# Editing a minibinder against protoporphyrinogen oxidase

The target is protoporphyrinogen oxidase from Veillonella sp.

Target sequence: DGVYAIDVVKSCNDSCGCQSTADHVIITTPPATYTQWFKDDAGFDFLRSMEQSSCAIAIMSFDKSNFDGDLKGSGLLITRNTNTPLTACTILNQKWPQTTPDDKVVLRVFIGKPGNDVVERLSEEELSELAVKEIQHIMGFSVKPEWVRINRLIHCMPQYNVGHRAGIKAVREHVAEHYPNLHLIGTPFDGIGIPDGVKQAKELVEKLVNDK

Starting binder sequence: GDYDEVVYWFDDDDGVDLDDLDLDDYYIRMIDFDDDGERLYLLYDKDDDLVGLLEETLDDDGEEVTQYYEAPN

Predicted structure:
Amino acid sequence: DGVYAIDVVKSCNDSCGCQSTADHVIITTPPATYTQWFKDDAGFDFLRSMEQSSCAIAIMSFDKSNFDGDLKGSGLLITRNTNTPLTACTILNQKWPQTTPDDKVVLRVFIGKPGNDVVERLSEEELSELAVKEIQHIMGFSVKPEWVRINRLIHCMPQYNVGHRAGIKAVREHVAEHYPNLHLIGTPFDGIGIPDGVKQAKELVEKLVNDK
Amino acid sequence: GDYDEVVYWFDDDDGVDLDDLDLDDYYIRMIDFDDDGERLYLLYDKDDDLVGLLEETLDDDGEEVTQYYEAPN
């Protein structure tokens, strides 16, 4: 009837429980957190099947005087058929020279391919050594970095399979039909060609206010 | 060395109109995201070959700008 019952379980003991009601429920968390609540509803199967991948970003700084002139271009893409876990590199000092020191080469190296677990499995030190070894090999230099910084994103980068937009459209239609006033926004619903999360939230709030 | 040809992208006006690219035909993987609204995606075709890089950014007026860079053959 457009009213949702929400069970709250306190961590103090197993006998704790609260139920409250709401006219609208907005869920912004990753699908894995909520699709189990609808495990008997095949309309959520698309969301349940989505994978989120891991990625690591290695930022590396080098003394520019150790290079024989500029590297070519502003970055490179690494094909899937190349035997390396690296996927891309941005040459930050050449793409955005105003953001880096004039005497440094600064690389932003992306690590992680679907189905490859090096980002989850390796330590930060091991990832750093891997990234340096691989990028030196790919770009053909032996200069060692002055420093490397690793940022790791585990199971939180969306992976959009062929047919993603159509799948999301079908989920939205199913939810609108069977779960009035349940609103799903966030990562699988934003991205390329889909309004970002902030825009989605603003549009939803405006719709709810105007409908009253 | 003997590496595959790489894509070098430059700040130029060679962006592809997003309306002309049917994104449902591609396997798309986000590889970067920052608070300034920049997002980077790798696109792979149905044969798992890398076809390009999409870059979503915001212009000075806060409007979304999308640029597409084709991978080398």

All structures and effects described here come from comparing computed models of the complex, and none is measured.

## The binder's helix and central strands

Trial 1 changes the binder's aspartate 4 to asparagine and tyrosine 41 to aspartate. Predicted affinity is essentially unchanged. Neither sequence settles into a reliable position on the target, so there are no contacts to compare. The starting design remains the parent sequence, on which the next edits are made.

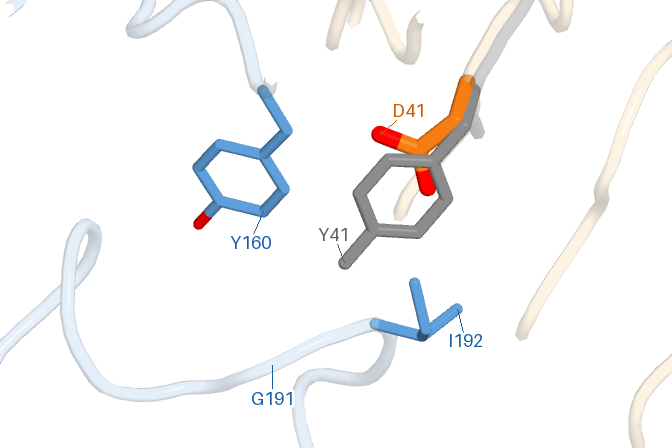
Tyrosine 41 to aspartate near the target's Tyr160, Gly191 and Ile192, with the old side chain gray, the new one orange and target residues blue. Dashes in these pictures mark polar contacts in a single prediction; a bond that most other predictions lack is treated as absent in the text.

Trial 2 changes tyrosine 3 to leucine and methionine 30 to glutamine. This design is predicted to bind better and becomes the parent sequence. A defined binding mode appears: Leu3, in the binder's helix, rests against the target's Ile138, a natural hydrophobic partner. Gln30, in the second strand, lies against the target's Met157 and Pro158 and forms a backbone hydrogen bond with the proline. Either edit could be responsible.

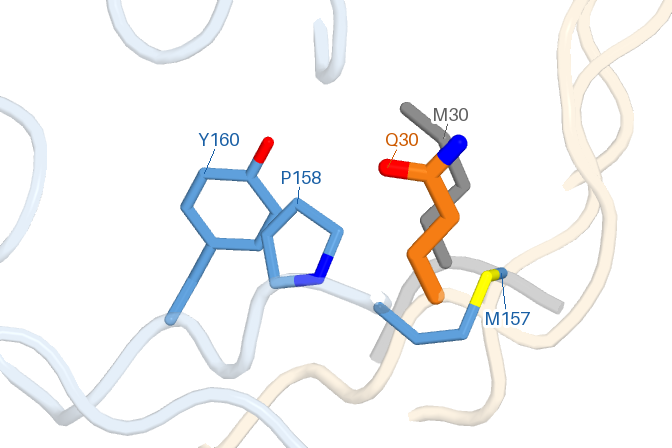
Methionine 30 to glutamine, with the target's Met157, Pro158 and Tyr160.

Trial 3 changes leucine 42 to tyrosine and tyrosine 44 to tryptophan, both in the third strand. Predicted affinity is far lower, and the edits are dropped. In the parent sequence, Leu42 grazes the target's Leu77 and Thr87, while Tyr44 lies against the target's Arg80. The variant has no dependable placement, perhaps because this surface cannot accommodate one or both larger side chains.

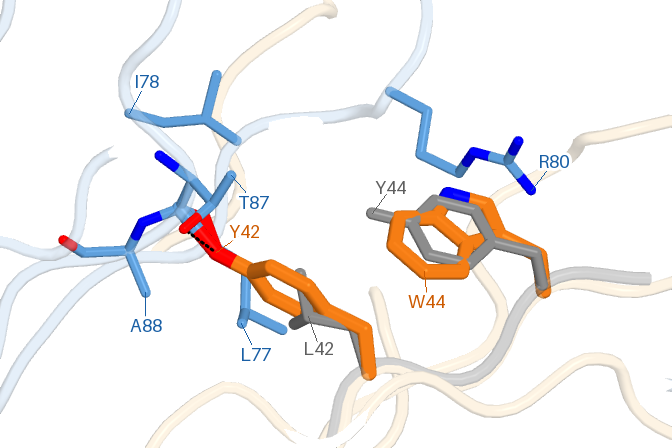
Leucine 42 to tyrosine and tyrosine 44 to tryptophan, with the target's Leu77, Arg80 and Thr87.

## Polar contacts across the interface

In trial 4, valine 6 to asparagine is paired with aspartate 48 to glutamate. The calculation shows no real preference, so the parent sequence stays. Asn6 keeps valine's backbone hydrogen bond to the target's Thr79 and its contact with Thr82, and adds another hydrogen bond to Thr79. In a binder loop, Glu48 preserves the salt bridge to the target's Arg80 but loses aspartate's packing there. An extra hydrogen bond need not help, since polar groups give up water to form it.

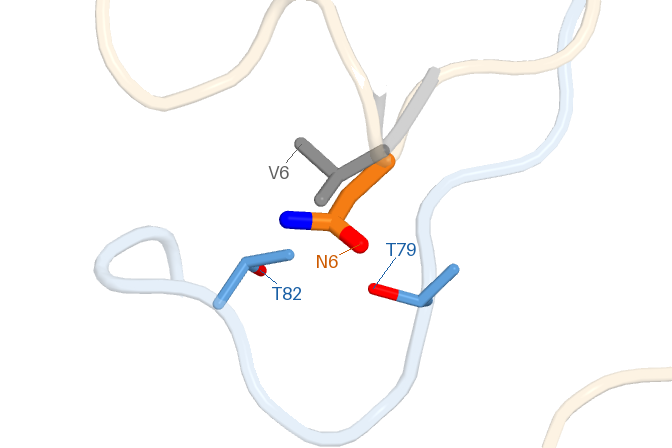
Valine 6 to asparagine, with the target's Thr79 and Thr82.

Trial 5 changes arginine 39 to serine and glutamate 64 to leucine. The variant is predicted to bind about as well and is not kept. Ser39 gives up a salt bridge to the target's Asp190. Glu64 hydrogen-bonds to the backbone of the target's Asp196 but sits near its negative charge, whereas Leu64 touches the target's Gly193 instead. Lost attraction and relieved repulsion may roughly cancel.

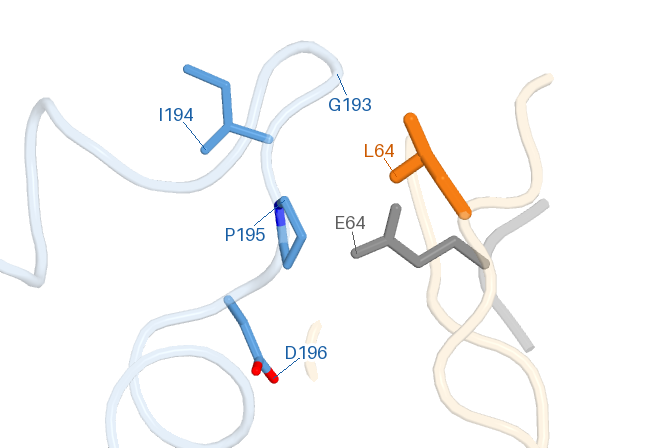
Glutamate 64 to leucine, with the target's Gly193, Pro195 and Asp196.

Trial 6 changes tyrosine 27 to glutamate and asparagine 73 to glutamine. Predicted affinity is much higher, and both edits enter the parent sequence. Tyr27, in the second strand, lies against the target's Gln159 and Asn161 and hydrogen-bonds to Gln159. Glu27 keeps the Gln159 contacts and adds a salt bridge to the target's Arg80. The binder's Arg29 also gains a hydrogen bond to Gln159 and approaches Arg80, where the new negative charge may ease their repulsion. Position 73 has no lasting target contact in either form, so Glu27 is the likelier cause, though it is not tested alone.

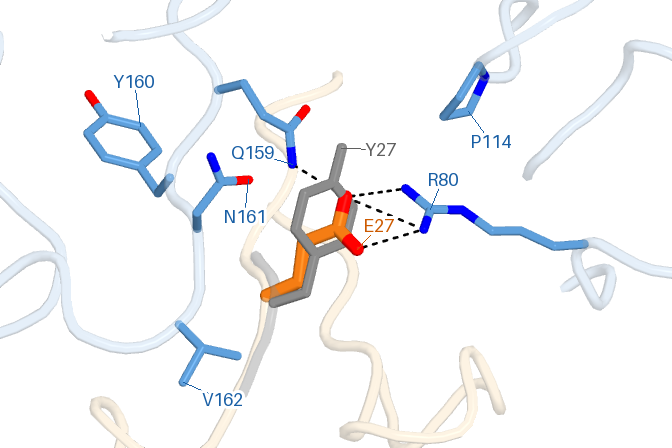
Tyrosine 27 to glutamate, with the target's Arg80, Gln159 and Asn161.

Trial 7 changes glutamate 27 to leucine and arginine 29 to methionine. The calculation strongly disfavors the pair, which is discarded. Leu27 touches the target's Pro114 and Gln159 but forms neither the Arg80 salt bridge nor the Gln159 hydrogen bond. Met29 merely rests on the target's Ser53, losing arginine's hydrogen bonds to Gln159 and the backbones of Ser54 and Gly112. Nonpolar side chains seem a poor match for this polar patch.

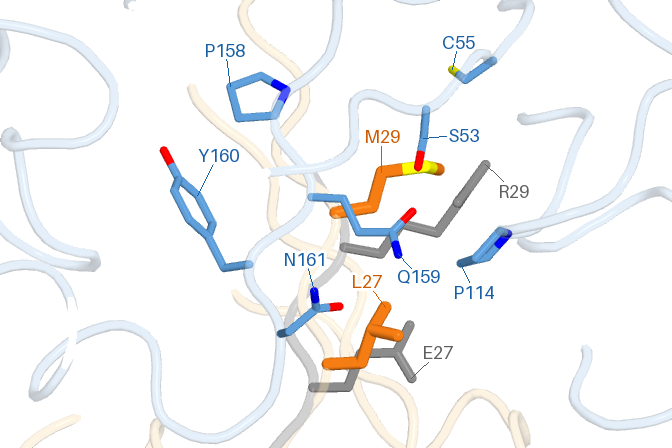
Arginine 29 to methionine and glutamate 27 to leucine, with the target's Ser53, Pro114 and Gln159.

## Binder loops and their neighboring strands

Trial 8 changes aspartate 24 to asparagine and leucine 53 to proline. These edits are expected to reduce affinity sharply and are left behind. In the parent sequence, the loop residue Asp24 hydrogen-bonds to the backbone of the target's Gly163 and Arg165, and Leu53 contacts the target's Leu77. The variant cannot be placed reliably. Proline lacks a backbone NH and may disrupt the fourth strand, but the loss of aspartate's charge could also matter.

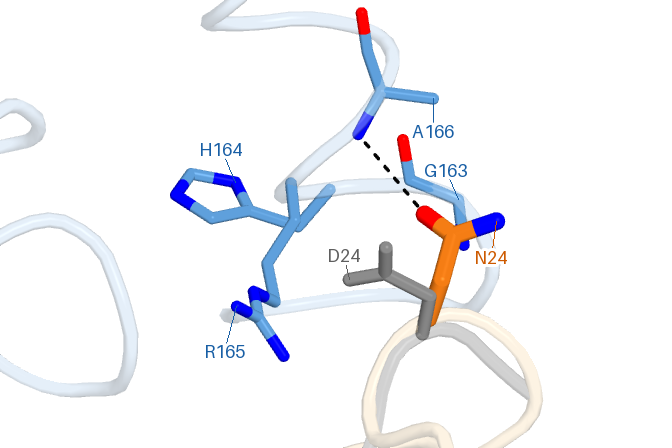
Aspartate 24 to asparagine, with the target's Gly163, His164, Arg165 and Ala166.

Trial 9 changes aspartate 12 to glutamate and phenylalanine 33 to alanine. The design is predicted to bind worse, leaving the parent sequence in place. Glu12 retains the loop's salt bridge to the target's Lys95 but loses its hydrogen bonds to Ser74. Phe33 covers a broad target patch that includes Cys55, Ile57, Leu153 and Met157, while alanine only brushes the last two. Both losses plausibly contribute.

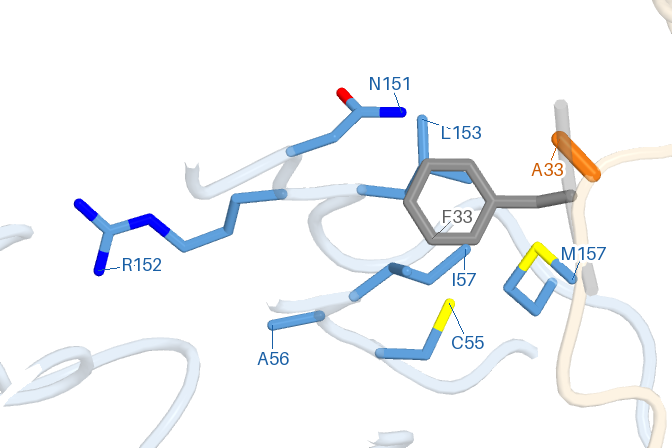
Phenylalanine 33 to alanine, with the target's Cys55, Ile57, Leu153 and Met157.

Trial 10 combines glycine 52 to lysine with glutamate 63 to asparagine. Predicted affinity falls steeply, and neither edit is retained. Position 52 only skims the target's Leu77 before and after, and position 63 stays out of regular contact, so local contacts do not explain the result. Elsewhere, the binder's Asp12 and Arg29 lose hydrogen bonds to the target's Ser74 and Gln159, respectively, which may reflect a shift in the binder.

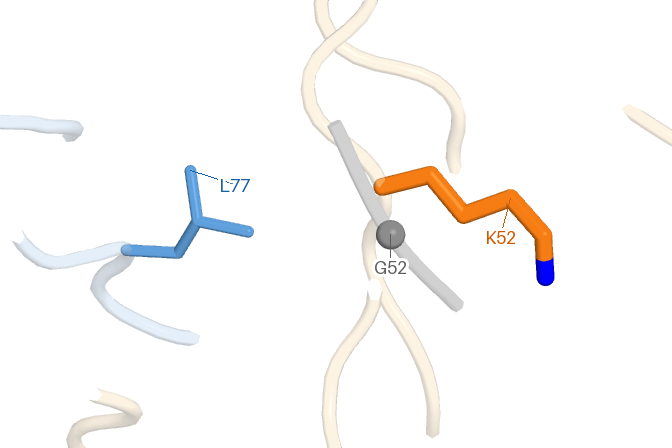
Glycine 52 to lysine, with the target's Leu77.

Trial 11 changes tyrosine 8 to isoleucine and tyrosine 44 to phenylalanine. The variant is predicted to bind far worse and is set aside. Tyr8, in the first strand, pairs its backbone with the target's Leu77 and lays its ring against Thr79, while Tyr44 rests on the target's Arg80. After the edits, no clear binding mode remains. Both replacements of Tyr44 accompany this outcome, suggesting that tyrosine matters there, but each comes with a second edit.

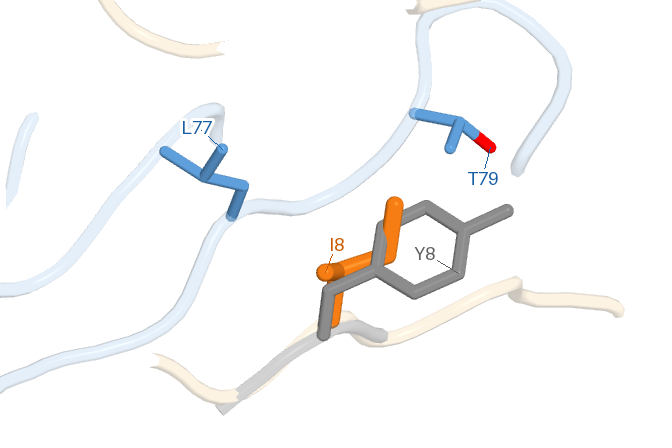
Tyrosine 8 to isoleucine, with the target's Leu77 and Thr79.

## The binder's N-terminal segment and strand contacts

Trial 12 changes valine 6 to histidine and arginine 29 to glutamine. Predicted affinity barely moves, and the parent sequence stands. His6 keeps the backbone bond to the target's Thr79, adds a second hydrogen bond there and reaches Asn81. Gln29 loses its hydrogen bonds to the target's Ser54 and Gln159, but keeps the one to Gly112 and replaces repulsion from Arg80 with a hydrogen bond. Position 29 may therefore need hydrogen-bonding ability more than positive charge.

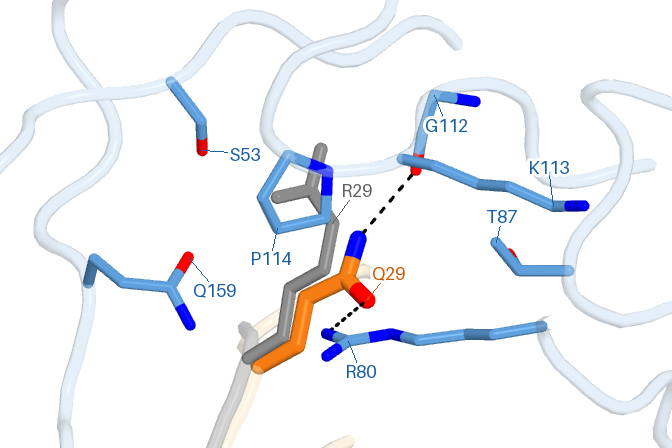
Arginine 29 to glutamine, with the target's Arg80, Gly112 and Gln159.

Trial 13 changes leucine 3 to lysine and tyrosine 41 to glutamate. Predicted affinity is much lower, so both are dropped. Leu3 lightly touches the target's Ile138, whereas Lys3 grazes Asn83 instead. Glu41 still contacts the target's Ile192, but offers a charge in place of an aromatic ring. Charges probably suit these hydrophobic partners poorly. The unchanged result with Asp41 in trial 1 is no counterexample, as there was no defined interface to lose.

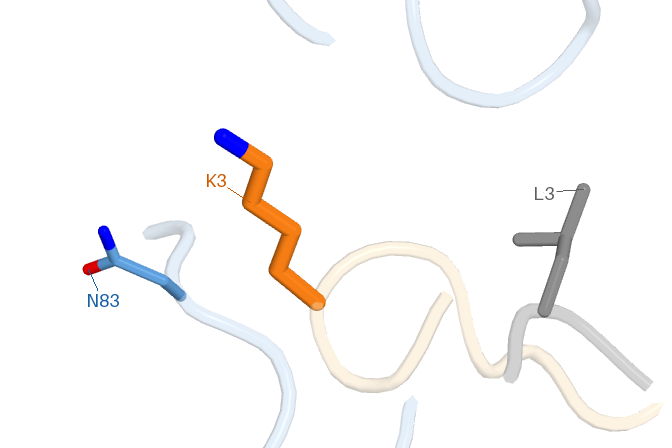
Leucine 3 to lysine near the target's Asn83, with the old binder laid onto the new pose.

Trial 14 changes glutamate 27 to tryptophan and glutamine 30 to serine. The pair is heavily disfavored by the calculation and goes no further. The model no longer finds a trustworthy binding position. Tryptophan cannot reproduce Glu27's salt bridge to the target's Arg80, and serine offers less surface than Gln30 for contact with the target's Met157. This fits the suspected value of an acid at position 27 without isolating it.

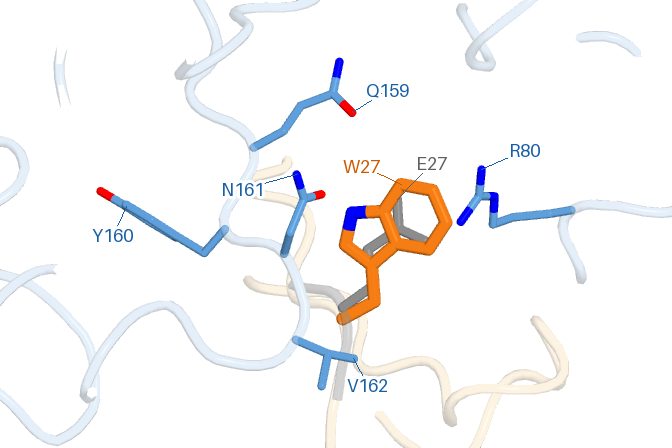
Glutamate 27 to tryptophan, with the target's Arg80, Gln159 and Asn161.

Trial 15 changes valine 6 to alanine and phenylalanine 33 to methionine. The edits are expected to reduce affinity and are not adopted. Ala6 preserves valine's contacts with the target's Thr79 and Thr82, but Met33 makes no consistent contact with the patch that phenylalanine covers. Position 33 is the likelier cause: as in trial 9, the ring is gone, and a flexible hydrophobic chain appears not to replace it.

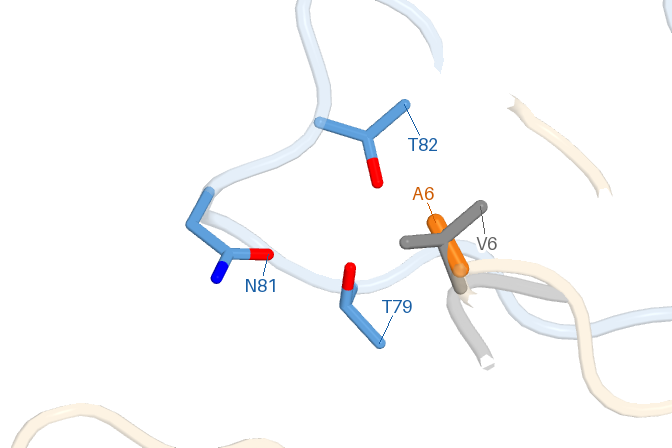
Valine 6 to alanine, with the target's Thr79, Asn81 and Thr82.

Trial 16 changes valine 7 to aspartate and tryptophan 9 to glutamate. This design is predicted to bind much worse, and the parent sequence is kept. Val7 contacts the target's Leu76 and Ile138, and Trp9 lies against Lys72 and Leu76. Asp7 loses contact, Glu9 only brushes the target's Gly75, and the binder's residue 6 loses its backbone bond to Thr79. Acids facing this largely hydrophobic surface probably loosen the first strand's pairing with the target.

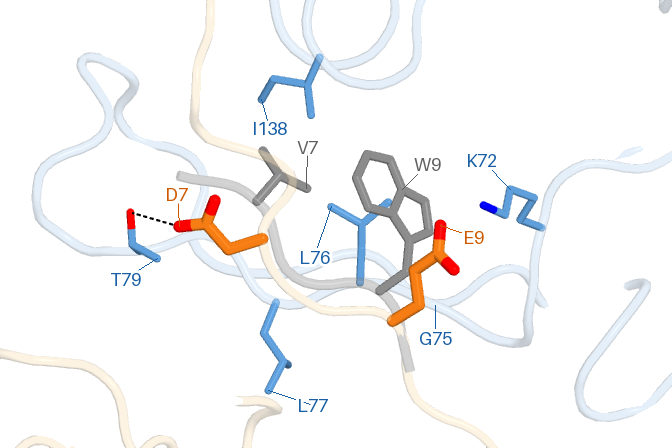
Valine 7 to aspartate and tryptophan 9 to glutamate, with the target's Lys72, Gly75, Leu76 and Ile138.

Trial 17 changes valine 6 to glycine and aspartate 32 to histidine. The edits are expected to enhance affinity, and both are carried forward. Gly6 keeps the backbone bond to the target's Thr79 but loses contact with Thr82. His32 gives up aspartate's salt bridge to the target's Arg108, stays against Phe110 and adds contact with Ile57. A ring may suit these hydrophobic neighbors better than a carboxylate, though the edits are not separated. The binder's Asp24 gains contacts too, but does so in neutral and disfavored trials as well.

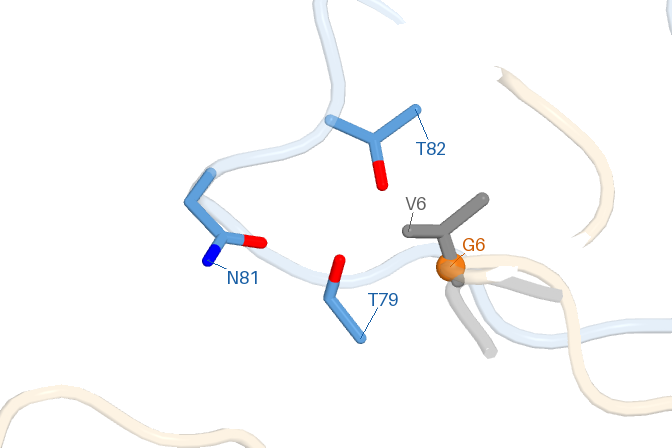
Valine 6 to glycine, with the target's Thr79, Asn81 and Thr82.

## The complete interface

The best design is that of trial 17, which carries Leu3, Gly6, Glu27, Gln30, His32 and Gln73. Its interface is confidently modelled, and its predicted affinity is far higher than that of the starting design.

Final binder sequence: GDLDEGVYWFDDDDGVDLDDLDLDDYEIRQIHFDDDGERLYLLYDKDDDLVGLLEETLDDDGEEVTQYYEAPQ

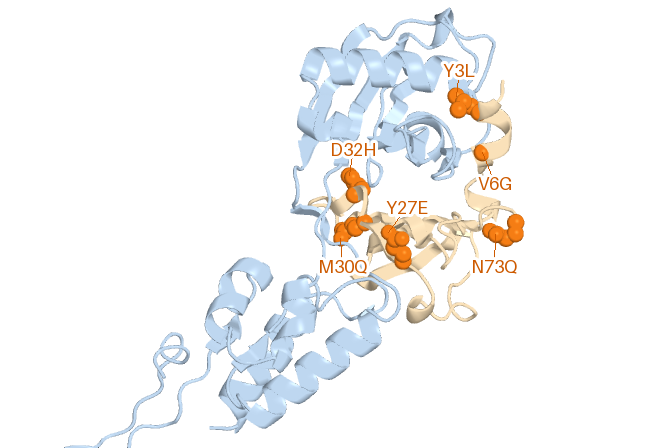
The whole final complex, with the target pale blue, the binder pale orange and side chains that differ from the start as orange spheres.

The predictions favor a binder anchored by backbone hydrogen bonds: residues 6, 8 and 10 pair with the target's Ser74 to Thr79 stretch, and residues 24 and 28 with its Gly163 and Tyr160. Position 6 accepts varied side chains, probably because its backbone does the work.

On the target's nonpolar patches, they favor hydrophobic or ring-bearing side chains. The binder's Leu3, Val7 and Trp9 cover the region around the target's Leu76 and Ile138, and Tyr41 meets Ile192. His32 faces the target's Ile57 and Phe110, while Gln30 and Phe33 rest on Met157, the phenylalanine also reaching Leu153.

Around the target's Arg80 and Gln159, they favor polar partners: glutamate at binder position 27, a hydrogen-bonding side chain at 29, tyrosine at 44 and an acid at 48. The binder's Asp12 suits the target's Ser74 and Lys95, and Asp24 suits the backbone around Arg165.

The calculations disfavor designs with charges at binder positions 3, 7, 9 or 41, nonpolar residues at 27 and 29, or no ring at 33. The same holds for larger residues at 42 and 44, isoleucine at 8, lysine at 52 and proline at 53. Because every trial pairs two edits, each single-position preference remains an inference.